User: What surface does this antibody Fv cover on its target, a bacterial ester cyclase?
Target: MTSYFKAIRSAFDDRSIRRGIIIAEGQLVACQTWIEGTFVREFTMSPAGPLPPNGRRVIFDLINIFRFDDQGRLVEEWVRTDYRSFLRQLGAEGR
Starting design: VH: EVKLEESGAELVRPGASVTLSCAASGYTFTNAAMHWVKQPPVGGLEWIGTLNDRIDFAAYNQNFKGRATLTADKSSSTAYMELRSLTSEDSAVYYCTRGGEQKGLFFGPKALDYWGQGTSVTVSS VL: DIQMTQSPSSLSASLGGKVTITCQSSQDVRNHLGWYQHKPGKGPRLLIHYASNLQPDIPSRFSGSGSGRDYSFSISNLEPEDTATYYCLQYLRNPLTFGAGTKLELK

Folding the sequences together gives this model.
Amino acid sequence: MTSYFKAIRSAFDDRSIRRGIIIAEGQLVACQTWIEGTFVREFTMSPAGPLPPNGRRVIFDLINIFRFDDQGRLVEEWVRTDYRSFLRQLGAEGR
Amino acid sequence: EVKLEESGAELVRPGASVTLSCAASGYTFTNAAMHWVKQPPVGGLEWIGTLNDRIDFAAYNQNFKGRATLTADKSSSTAYMELRSLTSEDSAVYYCTRGGEQKGLFFGPKALDYWGQGTSVTVSS
Amino acid sequence: DIQMTQSPSSLSASLGGKVTITCQSSQDVRNHLGWYQHKPGKGPRLLIHYASNLQPDIPSRFSGSGSGRDYSFSISNLEPEDTATYYCLQYLRNPLTFGAGTKLELK
């Protein structure tokens, strides 16, 4: 559930997280999330393979849906981004 | 049960093109990339390329770039490989094979965990 | 591209015995190394992923180890069904690359 945070920590410094719109219905929470960081180490979780750092400030613009159980524990997360923008910011030119 | 069902054997002329199909079932098609691998009559296995249809990303082995095109039809969960300008060197068995499923934000390196039965292509001399 | 050097190219071994196959990569593949069994007329079968993780339904007599550039694969208590060609695959970087294969025959 949290593996993408580990991938970001492995490759980016000076990270920050912001939430935007937050909507809740029952046990579901949807939100806008921005994760920023400076790309300073190799990023291995890329469909293009490992990408070398480029030193640029990168913004991951995310939509999250979280599902909680009856005890308030996070039991599922669905997360998506604009993958074209994501790859471009990391310096992976499309092929 | 995950299944990859490949199209039947092909006999084609030199210079022609062929399109091979791979019908996937038993998983959510867009959660995994589809890869294609060549096995010539003599020699080992050679990776041709990958298509991740959810994020519209493809990559190709340089040996096949310009001659191979990977596509997919999400509605039928079917992957396709077109191979153009065929020569006798292209006579081989071709496999489709799935990268491991990923549901999360990123698509990273995954082993090829399920394979089709292979499609034989013979380019007549 | 990452080259995979697989050794040996062929093996003969006795039932109940043990064999070891190696792959060396030209670059560190960070355990992104799979082992496959391939029998004629069938697609390859993934046995081990991430260097040492056994796939579901694969017997524990199959094992993998290694790190960096040097990886090993072993079969113990050899059975007649183990006659096959075995391949390593690095899947860290495109292009994905296979070792040349090892043909295993049981005496």

Reply: It covers a largely hydrophobic patch of helices and strands, including Y4, L62, V79, R80, Y83 and F86, and the loop from E42 to P50. Target residues have no prefix, H: and L: mark the heavy and light chains, and numbering is sequential along each. Structures and binding effects here are computational predictions, not experimental measurements. Each round is compared with the parent, the best design so far.

User: What does H:R54E/H:P109I do? H:R54 sits near the like-charged R80, and H:P109 grazes T44.

Reply: The modelled interface holds level, so the parent stays. H:E54 finds no steady partner, while H:I109 rests on G49. Removing the apparent repulsion brings no net gain in this pair.

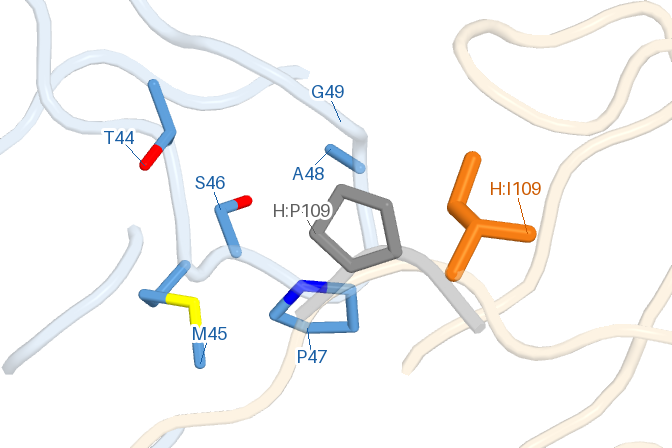
H:P109I beside target residues T44 to G49, with the old side chain gray, the new one orange and the target blue. Dashes in these pictures mark polar contacts in a single prediction; the discussion ignores those that don't recur across predictions.

User: And H:F106Q/H:F107I, in CDR-H3? H:F106 nestles among Y4, A7, I8, F43, M45, F60 and F86, while H:F107 skims M45 to P47.

Reply: The modelled interface deteriorates sharply, and no reliable pose emerges. Polar glutamine probably suits that hydrophobic pocket poorly, though either substitution could contribute.

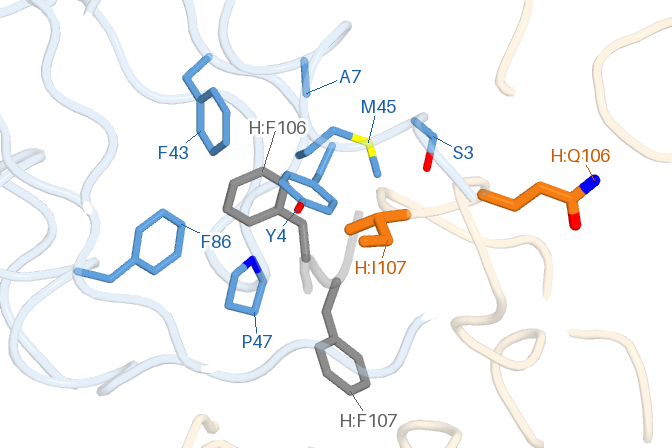
H:F106Q/H:F107I overlaid on the parent's pose, near Y4, F43, M45 and F86.

User: What about H:P109I alone, at the proline grazing T44?

Reply: The modelled interface is essentially unchanged. H:I109 reaches G49 and H:G108 forms a backbone hydrogen bond with M45, but losses, including the L:R30 salt bridge to E42, may offset these gains.

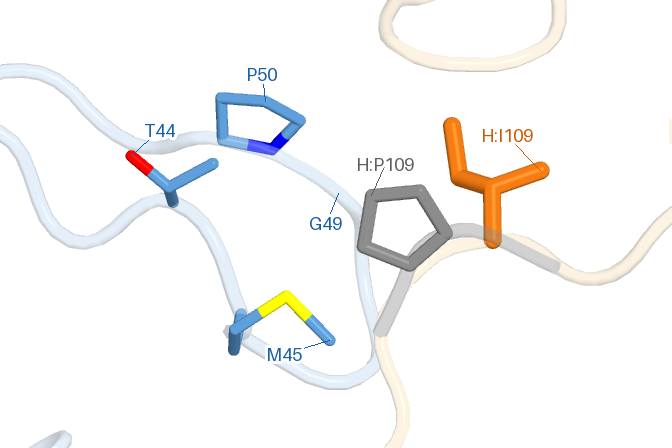
H:P109I with T44, M45, G49 and P50.

User: In CDR-L3, L:N94 only brushes P47 and A48. How does L:N94Y fare?

Reply: The modelled interface deteriorates. The tyrosine does lie against A48, so the contacts leave the decline unexplained.

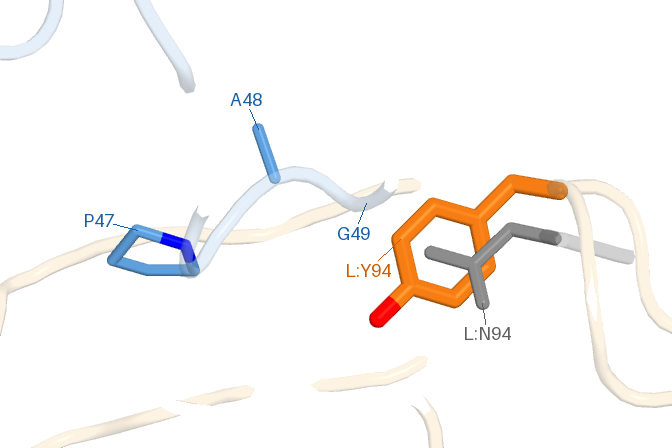
L:N94Y beside P47, A48 and G49.

User: Next is H:F57M/L:R93V. H:F57 covers P47, A48 and L87, while L:R93 pairs with E42 and leans on P50.

Reply: A large deterioration leaves the modelled interface without a dependable pose. Losing the ring, the charge or both could be responsible.

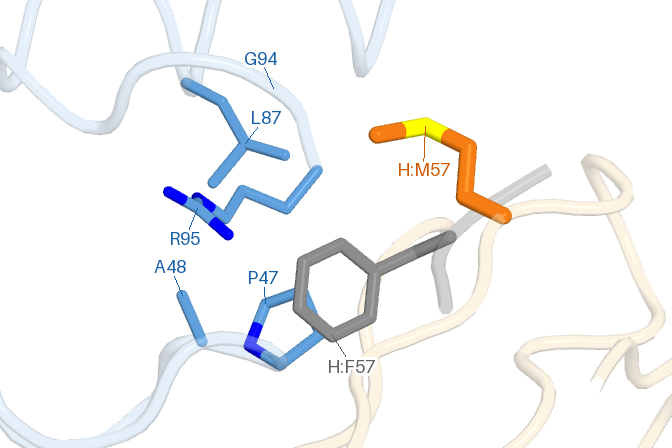
H:F57M overlaid on the parent's pose, near P47, A48 and L87.

User: What of H:I55Y/H:A58E, in CDR-H2? H:I55 contacts P47 and Y83, and H:A58 hardly reaches R95.

Reply: The modelled interface deteriorates severely, and the antibody's placement is uncertain. Tyrosine may crowd the isoleucine's site, but its effect cannot be separated from the added charge.

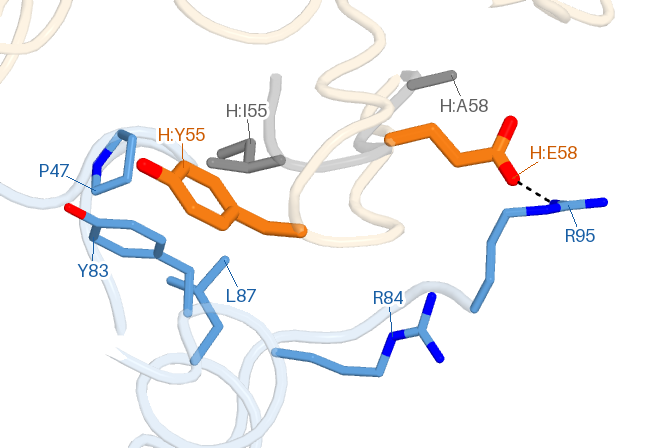
H:I55Y/H:A58E with P47, Y83, L87 and R95.

User: Suppose H:F57M/L:R93K instead, replacing the ring over P47, A48 and L87 but keeping a positive charge near E42?

Reply: Again the modelled interface deteriorates greatly, with no trustworthy pose. Both variants share H:F57M, which suggests the ring matters, although lysine may also be a poor stand-in for arginine.

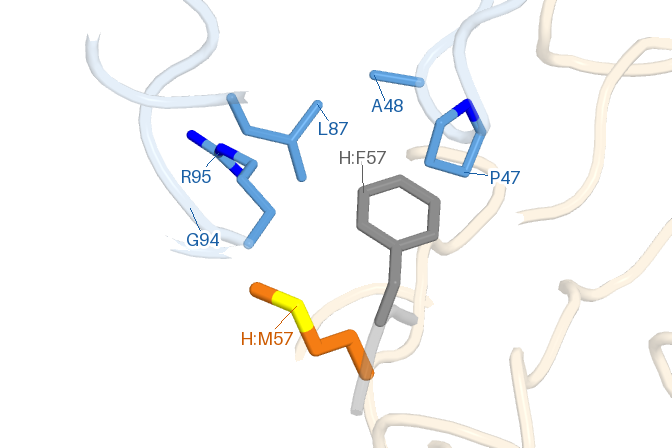
H:F57M superimposed on the parent's pose beside P47, A48 and L87.

User: How about H:G108P/L:N94Y? H:G108 lightly touches T44 to S46, and L:N94 brushes P47 and A48.

Reply: The modelled interface improves, making this the parent. H:P108 settles on M45 and L:Y94 on A48, while H:F107 gains Y83 and H:P109 gains G49. Since L:N94Y alone was unfavorable, proline probably drives the gain here, perhaps by stiffening CDR-H3 in a useful shape.

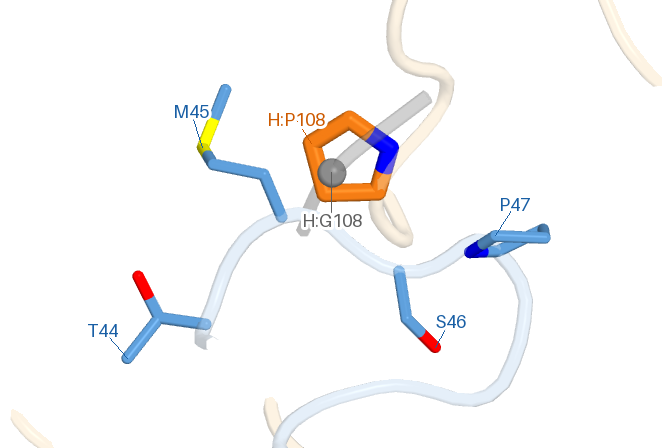
H:G108P against T44, M45, S46 and P47.

User: H:L105 fits among Y4, L62, V79, R80, T81 and Y83, with a backbone hydrogen bond to Y83. What does H:L105Y do?

Reply: It makes the modelled interface deteriorate steeply. Tyrosine keeps Y4, L62 and V79 but loses the rest, including the hydrogen bond. The ring is probably too bulky to seat as leucine does.

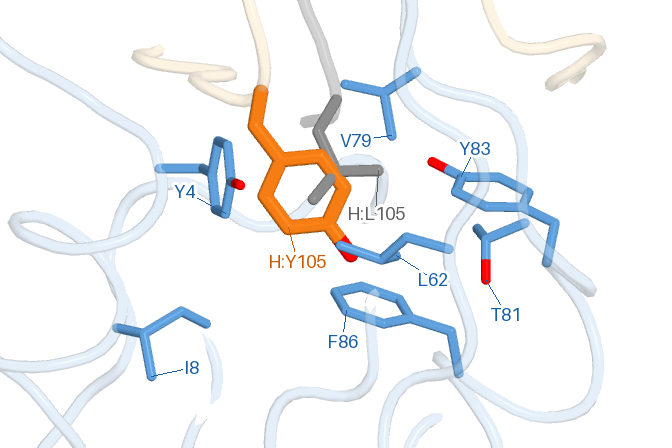
H:L105Y among Y4, L62, V79, T81 and Y83.

User: And H:R54E by itself? In this parent, H:R54 lies right against R80.

Reply: The modelled interface improves, and the substitution is carried forward. H:E54 forms a salt bridge with R80, replacing repulsion with attraction. That bridge was absent in round one, so the benefit seems to depend on the surrounding residues.

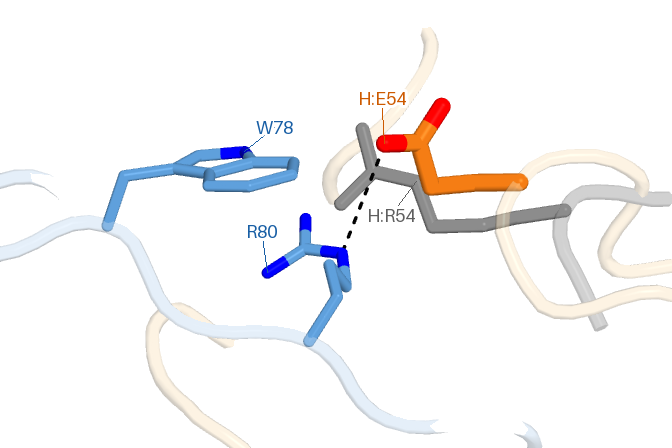
H:R54E near W78 and R80.

User: What happens with H:L105A/H:F107Y? H:L105 fills its site around L62 and V79, and H:F107 now contacts R80 and Y83.

Reply: Here the modelled interface deteriorates markedly. H:A105 keeps Y4, V79 and the hydrogen bond but loses L62, R80 and T81, while H:Y107 retains only Y83. Alanine plausibly leaves a cavity, though the tyrosine may share the blame.

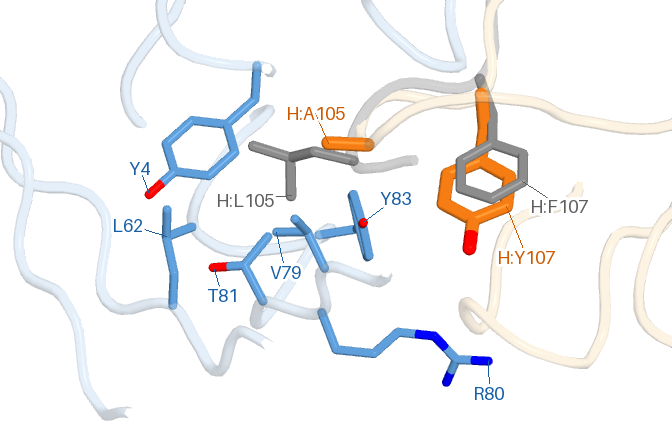
H:L105A/H:F107Y with Y4, L62, V79, R80, T81 and Y83.

User: Then H:D56N/H:P109I? H:D56 has a salt bridge with R84, and H:P109 rests on G49.

Reply: The modelled interface improves, and both substitutions join the parent. H:N56 only grazes R84, and H:I109 still rests on G49, so the contacts offer no explanation. H:P109I was neutral earlier, but in a different parent, so neither can take sole credit.

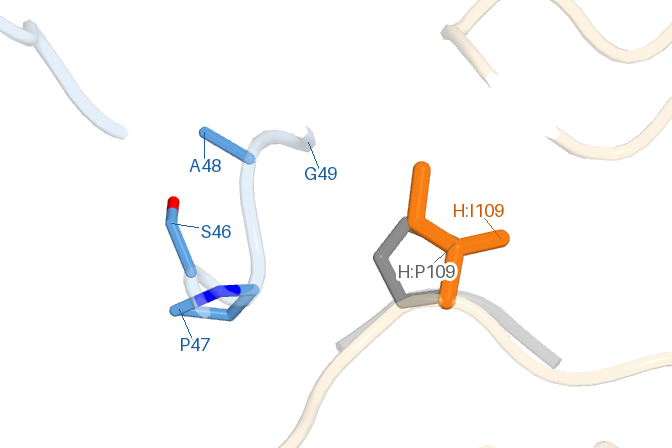
H:P109I alongside S46, P47, A48 and G49.

User: L:Y94 now makes only glancing contact with P47 and A48. What follows from L:Y94A?

Reply: The modelled interface stays about level, so the parent keeps tyrosine. L:A94 makes a backbone hydrogen bond with A48, and H:I109 shifts from G49 to P47 and A48. The ring appears dispensable here.

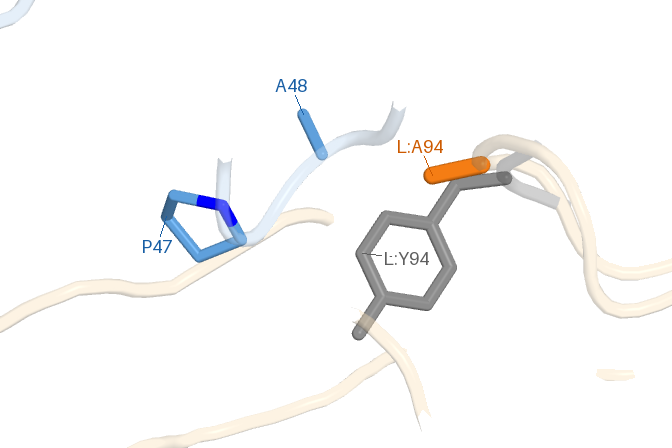
L:Y94A next to P47 and A48.

User: What about H:I55E, at the isoleucine contacting P47 and Y83?

Reply: The modelled interface deteriorates substantially. Glutamate touches the same residues, but H:F107 loses Y83. Placing an unpaired charge against these rings is probably costly.

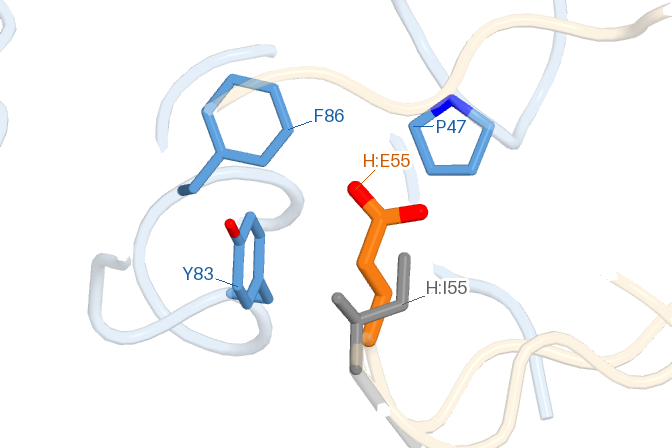
H:I55E with P47, Y83 and F86.

User: And H:F106H/L:L92Y? H:F106 occupies the pocket lined by Y4, F43, M45 and F86, and L:L92 lies on P50.

Reply: The deterioration of the modelled interface is large, and no convincing pose remains. Histidine is smaller and more polar, which may suit the pocket badly, but L:L92Y could also contribute.

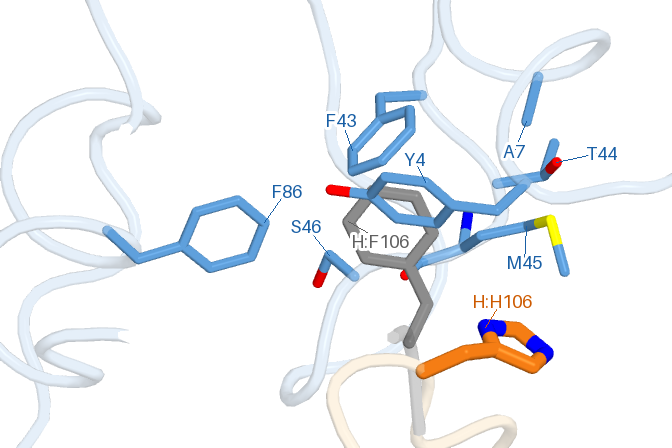
H:F106H among Y4, A7, F43, M45 and F86.

User: How does H:F106Y compare, adding just a hydroxyl in that pocket?

Reply: The modelled interface deteriorates heavily. Tyrosine holds Y4 and M45 but loses A7, I8, F43 and F86, while H:G104 and H:F107 lose their contacts with R80. The pocket apparently cannot accommodate the hydroxyl, consistent with the other polar replacements.

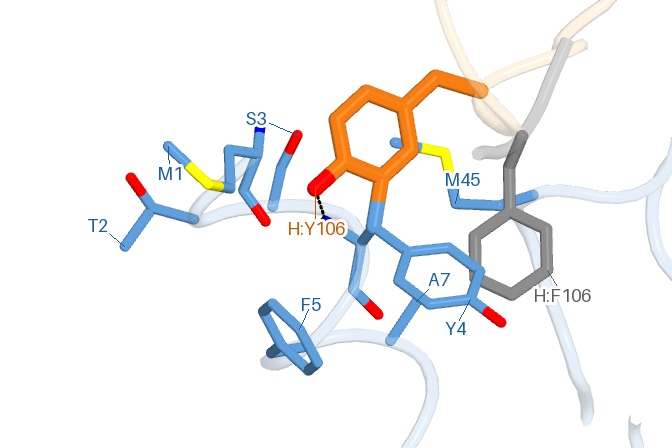
H:F106Y near Y4, F5, A7 and M45.

User: Which design comes out best overall?

Reply: The one from round twelve, carrying H:R54E/H:D56N/H:G108P/H:P109I/L:N94Y. Its modelled interface improves greatly on the start, and its pose is predicted with confidence.
Final design: VH: EVKLEESGAELVRPGASVTLSCAASGYTFTNAAMHWVKQPPVGGLEWIGTLNDEINFAAYNQNFKGRATLTADKSSSTAYMELRSLTSEDSAVYYCTRGGEQKGLFFPIKALDYWGQGTSVTVSS VL: DIQMTQSPSSLSASLGGKVTITCQSSQDVRNHLGWYQHKPGKGPRLLIHYASNLQPDIPSRFSGSGSGRDYSFSISNLEPEDTATYYCLQYLRYPLTFGAGTKLELK

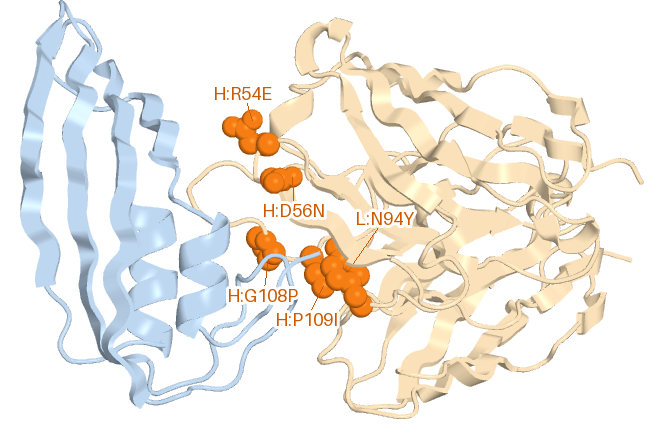
The final complex, with the target pale blue, the binder pale orange and the substituted side chains as orange spheres.

User: So what does this target want from a binder?

Reply: The predictions favor a hydrophobic CDR-H3 core: phenylalanine at H:106 in the pocket around Y4, F43 and F86, and leucine at H:105 against L62 and V79, with its backbone bonded to Y83. Beside these, they favor proline at H:108 on M45 and nonpolar isoleucine at H:55 against P47 and Y83.

At the rim, glutamate at H:54 complements R80 in the later parent. H:F57, H:F107, L:L92 and L:R93 look worth keeping, though each was changed only in pairs. H:109 and L:94 are more tolerant, depending on context.

The predictions argue against polar groups at H:106, charge at H:55, and a much larger or, less certainly, smaller side chain at H:105.